# Changing a minibinder against a HEPN domain-containing protein

The target is a HEPN domain-containing protein from Candidatus Nomurabacteria.

Target sequence: MSNQELIKFWFNSSKKDWEVVAVLMRSKSYMHALFFSHLSLEKYLKGMIVSNGGESPISHDLLLLAKRAKINLTDEHAKLLYEVNAFNIKARYDDYKNSFYKKATSEFTKKYISKINKFIIWLKKQ

Starting binder sequence: MEEEFKKLSRKAKEEAKEILEEAVENEFDGVRVIVFDDDDDDDDFLSFNVDKDQLSEVLSIAERVLAAD

In silico complex, binder last:
Amino acid sequence: MSNQELIKFWFNSSKKDWEVVAVLMRSKSYMHALFFSHLSLEKYLKGMIVSNGGESPISHDLLLLAKRAKINLTDEHAKLLYEVNAFNIKARYDDYKNSFYKKATSEFTKKYISKINKFIIWLKKQ
Amino acid sequence: MEEEFKKLSRKAKEEAKEILEEAVENEFDGVRVIVFDDDDDDDDFLSFNVDKDQLSEVLSIAERVLAAD
């Protein structure tokens, strides 16, 4: 796969996952909307890394990815990425899934989806 | 899109316009507009993608709707 094809792959895959977020929000599947919002942001950052000539690491850690993309995060954005990292469901099903499911209310989810969308817009300016 | 945009609260309309303005000002290839009203009952959020070729037209619609408010 050429470098230009890899760049397009990451950004297109990010765009597709973001479209899934909207579908999940309409069906009130909030836990999954948050999961896909993390996945979309992860792929966007990987696209930025490859665009800078770097190699995309095998990682779901948004703070690591932002550092590798050479992004100068504000304190507010760094806090957001720390919090959004929790939406990538790698924890054991029983404890983490049950706890996260209860936290993923309509208000909680709308707040984070709005913040993530604004962060992506900010990234496009970088 | 215009009819759905008219249904939003003024606050949500202004947020959508701000996103569109930033996309036009910075010459983005496109932008996804997603804005929520205060209602937890689902039906009052707007989500749509705007390609580069449509950014100015969609912004003009948003401006016209807000001006008629």

Every structure and binding effect described here is predicted by computation, and none has been measured in a laboratory.

## 1. I19V/F28E/N49E

This mutant changes the binder's helical Ile19, which rests on target Ile121; loop residue Phe28, which covers target Ile121, Lys124 and Lys125; and strand residue Asn49, which grazes target Lys15. Predicted affinity falls, so the starting design remains the running best. No reliable bound structure emerges. Losing nonpolar surface near Ile121 may matter, but the three effects cannot be separated.

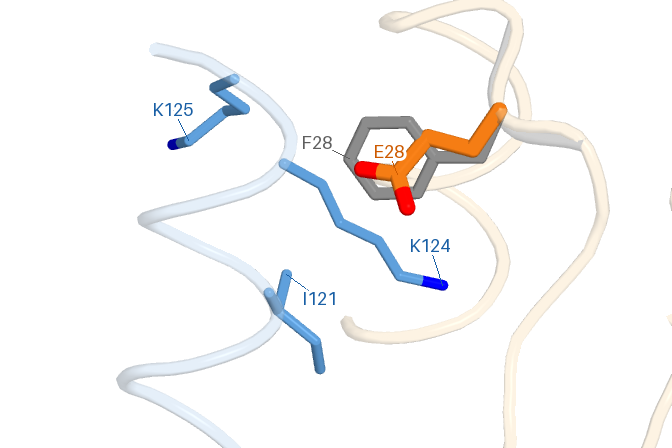
F28E overlaid on the earlier design's pose near target Ile121, Lys124 and Lys125, with the old side chain gray, the new one orange and target residues blue. Each close-up shows one of several predicted models, with close polar atoms joined by dashes; some don't hold up in repeat predictions, and the text doesn't count them.

## 2. R32W

Arg32, on the binder's first strand, lies against target Trp18, forms a salt bridge with Glu19 and makes a backbone hydrogen bond to Asn117. Tryptophan here is predicted to diminish binding, and the mutant is set aside. Its placement on the target is uncertain, so contacts cannot explain the result in this sequence.

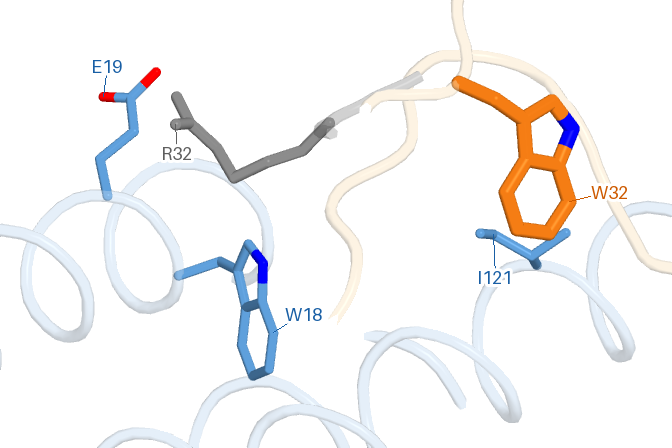
R32W overlaid on the earlier design's pose, beside target Trp18, Glu19 and Ile121.

## 3. F28L

Leucine replaces the binder's Phe28, the loop residue touching target Ile121, Lys124 and Lys125. Predicted affinity rises sharply, making this the running best. Leu28 keeps both lysine contacts but leaves Ile121. Elsewhere, binder Phe45 gains contact with target Ala22 and binder Asn49 with target Lys15, while binder Phe36 loses target Ser114. A smaller nonpolar group may still suit the lysines' hydrocarbon stems while letting the strands settle better.

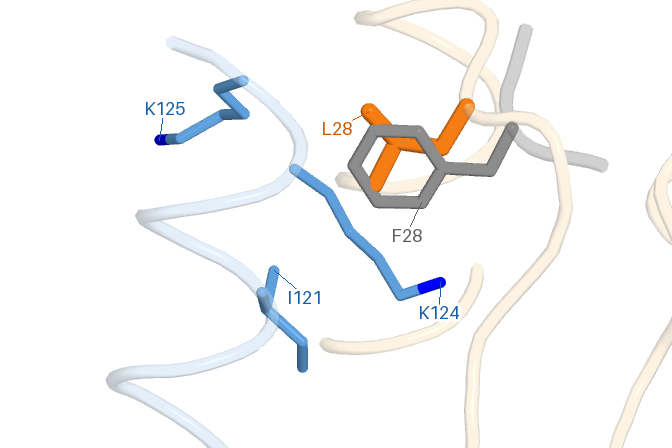
F28L with target Ile121, Lys124 and Lys125.

## 4. D42L

In the running best, loop residue Asp42 hydrogen-bonds to target Tyr30 and Ser106 and pairs with the charge of Lys110. Changing it to leucine is expected to reduce affinity, so aspartate stays. Leu42 meets target Met25 and Tyr30, but these nonpolar contacts apparently do not repay the lost polar ones.

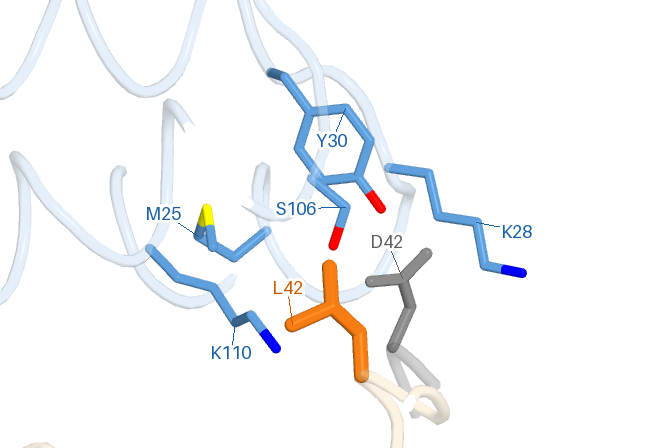
D42L among target Met25, Lys28, Tyr30, Ser106 and Lys110.

## 5. R32W

This change now enters a binder carrying Leu28, where Arg32 still contacts target Trp18, Glu19 and Asn117. It is predicted to boost binding and joins the running best.

Trp32 gives up the salt bridge but keeps the backbone bond to Asn117 and spreads across target Ser14, Lys15, Trp18, Tyr44, Ile120 and Lys124. Its broad ring probably fills space between target helices. Backbone hydrogen bonds also appear from binder Ile34 to target Asn117 and binder Phe45 to target Arg26, while one from binder Gly30 to target Lys124 disappears. Only F28L separates this from mutant 2, so a change's effect can depend on the surrounding sequence.

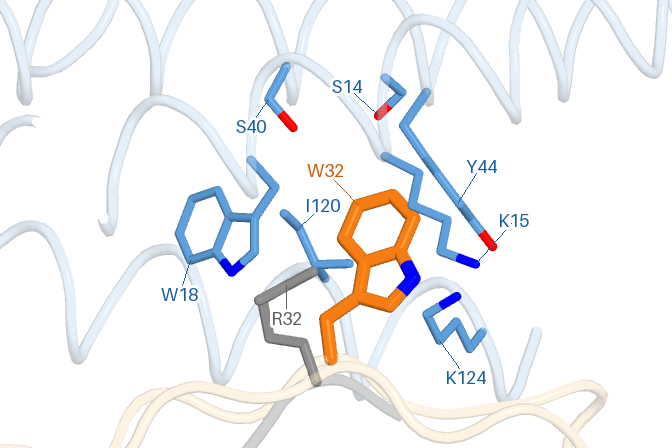
R32W with target Ser14, Lys15, Trp18, Ser40, Tyr44, Ile120 and Lys124.

## 6. W32L

Leucine takes the place of binder Trp32, whose target partners include Trp18, Tyr44 and Ile120. Predicted affinity falls steeply, and tryptophan is retained. The mutant has no dependable binding position. Being nonpolar seems insufficient here, perhaps because leucine lacks the ring's reach and flat surface.

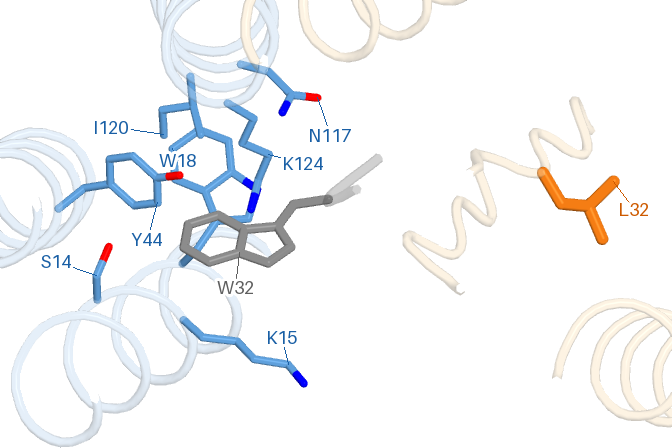
W32L overlaid on the earlier design's pose, with target residues including Trp18, Tyr44 and Ile120.

## 7. I19Q/I34M/F45M

Binder Ile19 touches target Ile121. On the binder's strands, Ile34 contacts target Trp18 and Ile113, and Phe45 covers target Ala22, Met25 and Arg26. Together the three changes are expected to enhance affinity, and all are carried forward.

Gln19 keeps Ile121 and adds a hydrogen bond to target Asn117. Met34 lies on Trp18 and Ala22, and Met45 retains the phenylalanine's partners, although both positions lose their backbone bonds to the target. The new polar contact or methionine's flexibility could help, but no single change can be credited.

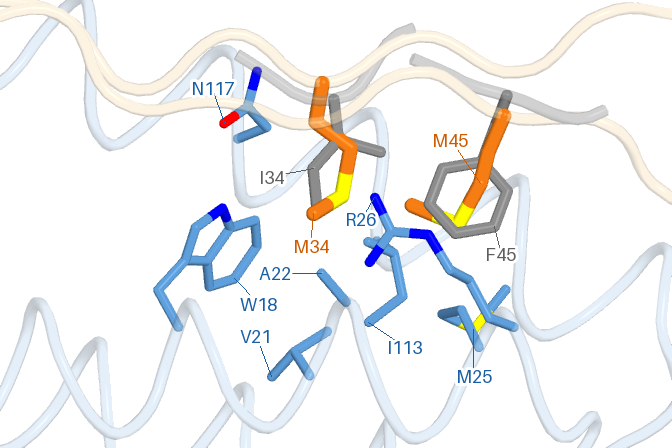
I34M and F45M with target Trp18, Val21, Ala22, Met25, Arg26, Ile113 and Asn117.

## 8. E27D

This change shortens Glu27, a binder loop residue with no consistent target partner. Predicted affinity is essentially unchanged, and the running best stands. Asp27 finds no steady partner either, as seems reasonable for a swap that preserves charge outside the contact surface.

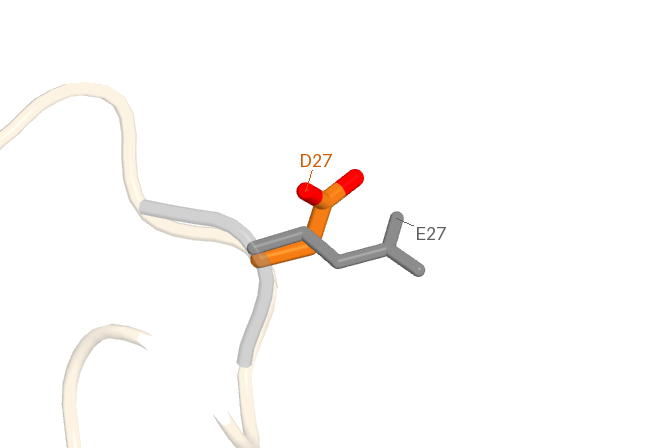
E27D, with no target residue near enough to draw.

## 9. M34Y

The binder's Met34, lying against target Trp18 and Ala22, becomes tyrosine. The change is predicted to diminish binding greatly and is dropped. Tyr34 keeps both partners and adds target Ile113 and Asn117. However, binder Gln19 loses its hydrogen bond, and binder Trp32 trades target Ser14 and Tyr44 for Glu19. The rigid ring may disturb the overall fit, though these shifts alone need not explain so large a loss.

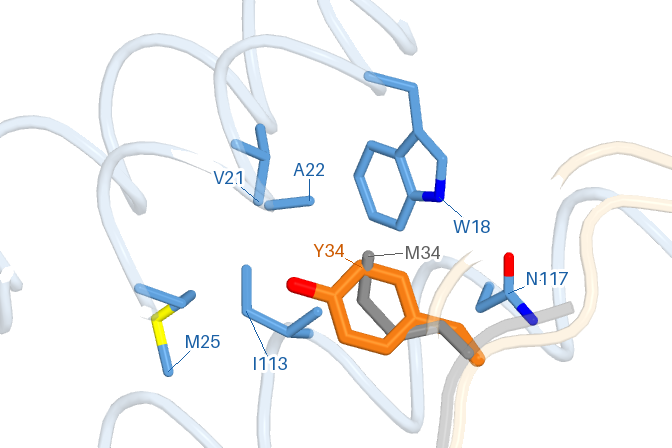
M34Y among target Trp18, Val21, Ala22, Met25, Ile113 and Asn117.

## 10. Q19R/E22L/D43N

On the binder's second helix, Gln19 contacts target Asn117 and Ile121, while Glu22 touches Ile121 and forms a salt bridge with target Lys125. Binder loop residue Asp43 has no steady contact. With all three changed, predicted affinity falls sharply, and none is kept.

Arg19 preserves the hydrogen bond but brings positive charge near target Lys118, and Leu22 loses Lys125. Poorer charge matching probably outweighs a new hydrogen bond from Asn43 to target Lys110.

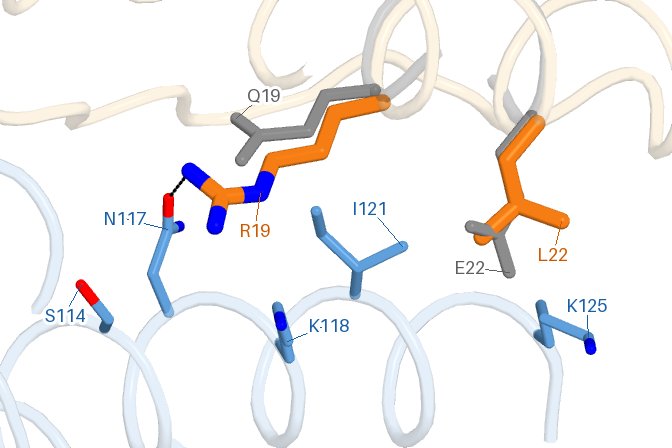
Q19R and E22L with target Ser114, Asn117, Lys118, Ile121 and Lys125.

## 11. L28P

Proline replaces binder Leu28, which leans on target Lys124 and Lys125. This is expected to reduce affinity severely, so leucine stays. The complex cannot be modelled with confidence. Proline restricts the backbone and reaches less far, so it may both distort the loop and forfeit the lysine contacts.

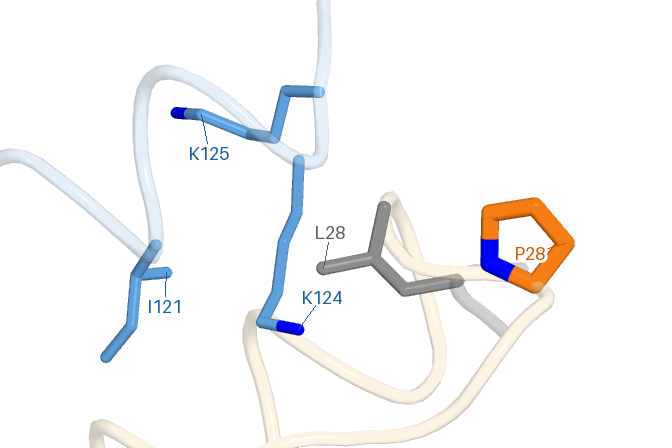
L28P overlaid on the earlier design's pose, near target Ile121, Lys124 and Lys125.

## 12. L28K

The same binder leucine, against target Lys124 and Lys125, now becomes lysine. Predicted affinity falls, leaving the running best in place. Lys28 only brushes Lys124, which instead pairs with binder Asp29, and binder Trp32 loses target Ser14, Tyr44 and Ile120. A positive side chain is probably a poor neighbor for two lysines.

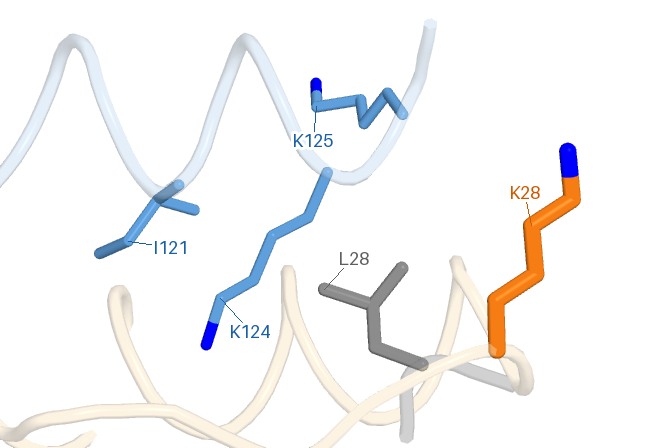
L28K beside target Ile121, Lys124 and Lys125.

## 13. E15A/E22D/D43E

The binder's helical Glu15 and Glu22 form salt bridges with target Lys118 and Lys125 respectively, while its Asp43 lacks a regular partner. The combination is predicted to diminish binding and is not adopted. Ala15 loses its bridge, and the shorter Asp22 keeps its own but no longer nestles against target Ile121 and Lys125. Glu43 reaches target Ser106 and Lys110, apparently without making up the difference.

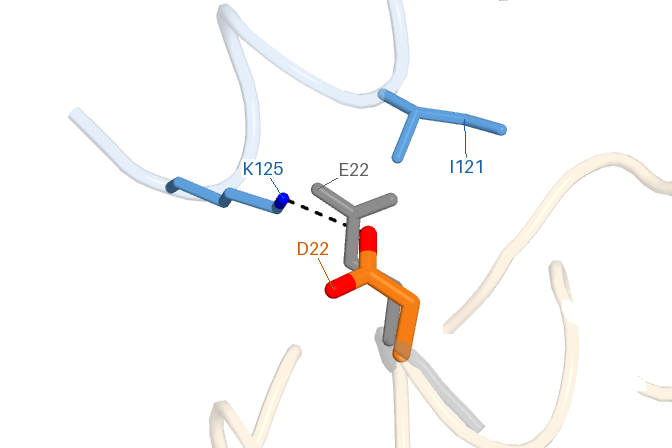
E22D with target Ile121 and Lys125.

## 14. D38M

Asp38 sits in a binder loop without lasting target contact. With methionine there, predicted affinity stays about level, and the change is not kept. Met38 touches target Lys110, while binder Gln19 loses its hydrogen bond and binder Trp32 exchanges target Ser14 and Tyr44 for Glu19. Gains and losses may roughly cancel.

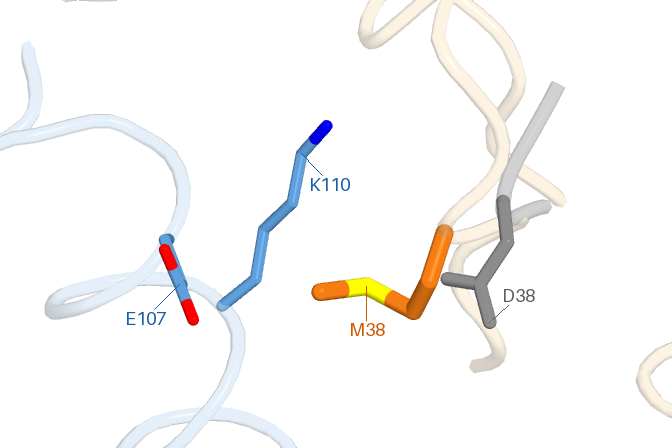
D38M near target Glu107 and Lys110.

## 15. N26W

Asn26, on the binder's second helix, rests against target Lys125. Tryptophan makes little difference to predicted affinity, so asparagine remains. The larger ring finds only the same lysine. Binder Gln19 and Trp32 shift as in mutants 9 and 14, which suggests that those shifts alone do not explain the cost of M34Y.

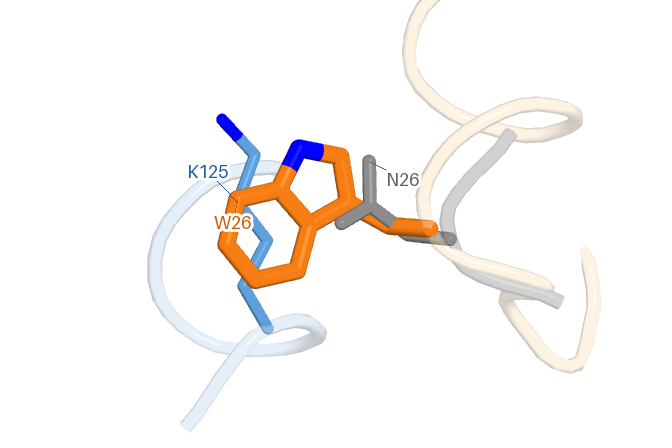
N26W beside target Lys125.

## 16. E22A/V33A/M34K

This mutant changes binder Glu22, which contacts target Ile121 and Lys125, and two residues on the binder's first strand: Val33, which skims target Asn117, and Met34, which meets target Trp18 and Ala22. Predicted affinity falls a long way, and the running best holds. No trustworthy bound arrangement results. Removing a salt bridge and placing charge on a nonpolar patch are both plausible causes, but neither is isolated.

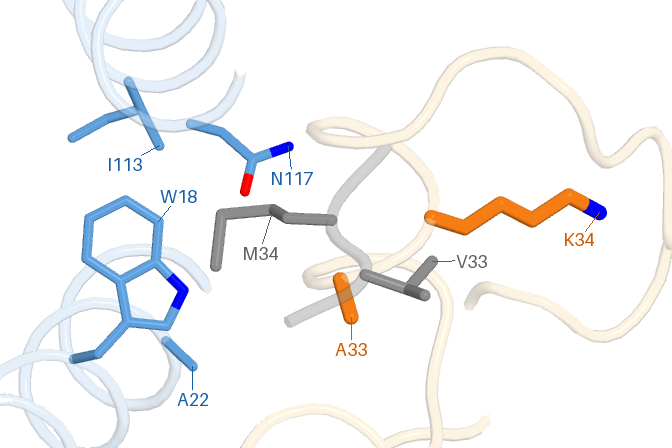
M34K and V33A with target Trp18, Ala22, Ile113 and Asn117.

## 17. L28F/F36I/D43S

Binder Leu28 contacts target Lys124 and Lys125, the binder's strand residue Phe36 spans target Met25, Lys110 and Ile113, and its Asp43 has no stable partner. These changes are expected to reduce affinity greatly and are discarded. The binder's position on the target is unresolved. Restoring Phe28 reverses an earlier gain, and isoleucine may cover less surface than Phe36, but each change's share is unknown.

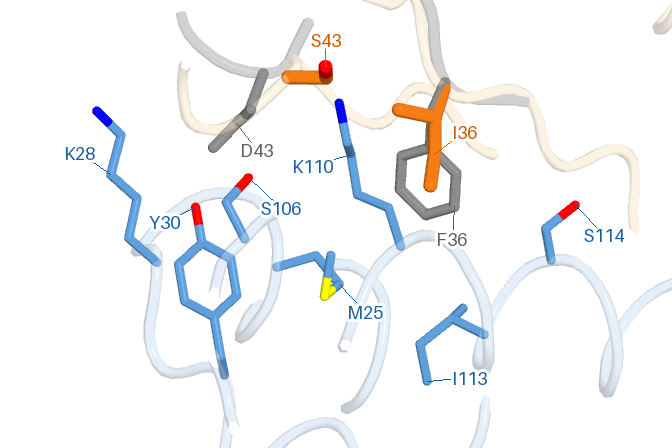
F36I and D43S overlaid on the earlier design's pose, with target residues including Met25, Lys110 and Ile113.

## The final design and what the target wants

The best design overall is mutant 7, which carries I19Q/F28L/R32W/I34M/F45M relative to the start. Together these changes are predicted to boost binding greatly, and the interface is modelled with confidence.

Final binder sequence: MEEEFKKLSRKAKEEAKEQLEEAVENELDGVWVMVFDDDDDDDDMLSFNVDKDQLSEVLSIAERVLAAD

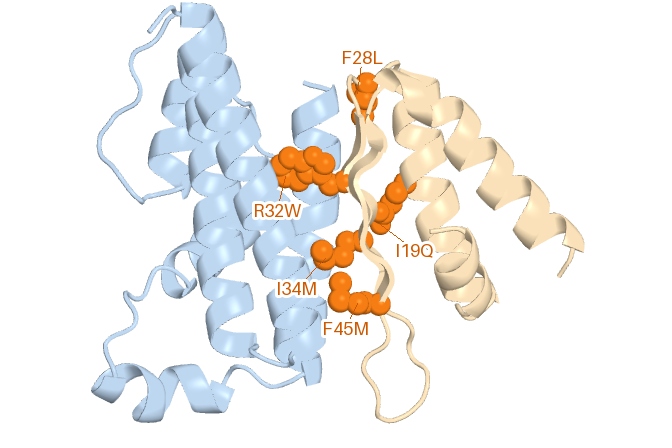
The final complex, with the target pale blue, the binder pale orange and side chains that differ from the start shown as orange spheres.

The predictions favor a binder that lays nonpolar strand residues across the target's helices. Tryptophan at binder position 32 reaches target Trp18, Tyr44 and Ile120, and it helps once position 28 holds leucine, a medium-sized nonpolar partner for target Lys124 and Lys125. Flexible methionines at 34 and 45 and aromatic Phe36 cover the target around Ala22, Met25 and Ile113, although their individual contributions are less certain.

Around this core, the predictions favor acidic and polar binder residues: Glu15 and Glu22 opposite target Lys118 and Lys125, neutral Gln19 beside target Asn117, and Asp42 in the loop. Of these, only Asp42 is tested alone. The changes tried at binder positions 26, 27 and 38 matter little.

The predictions argue against phenylalanine, proline or lysine at binder position 28, leucine at 32 or 42, and tyrosine at 34. Combined mutants also caution against bringing positive charge toward the target's lysines or removing their acidic partners.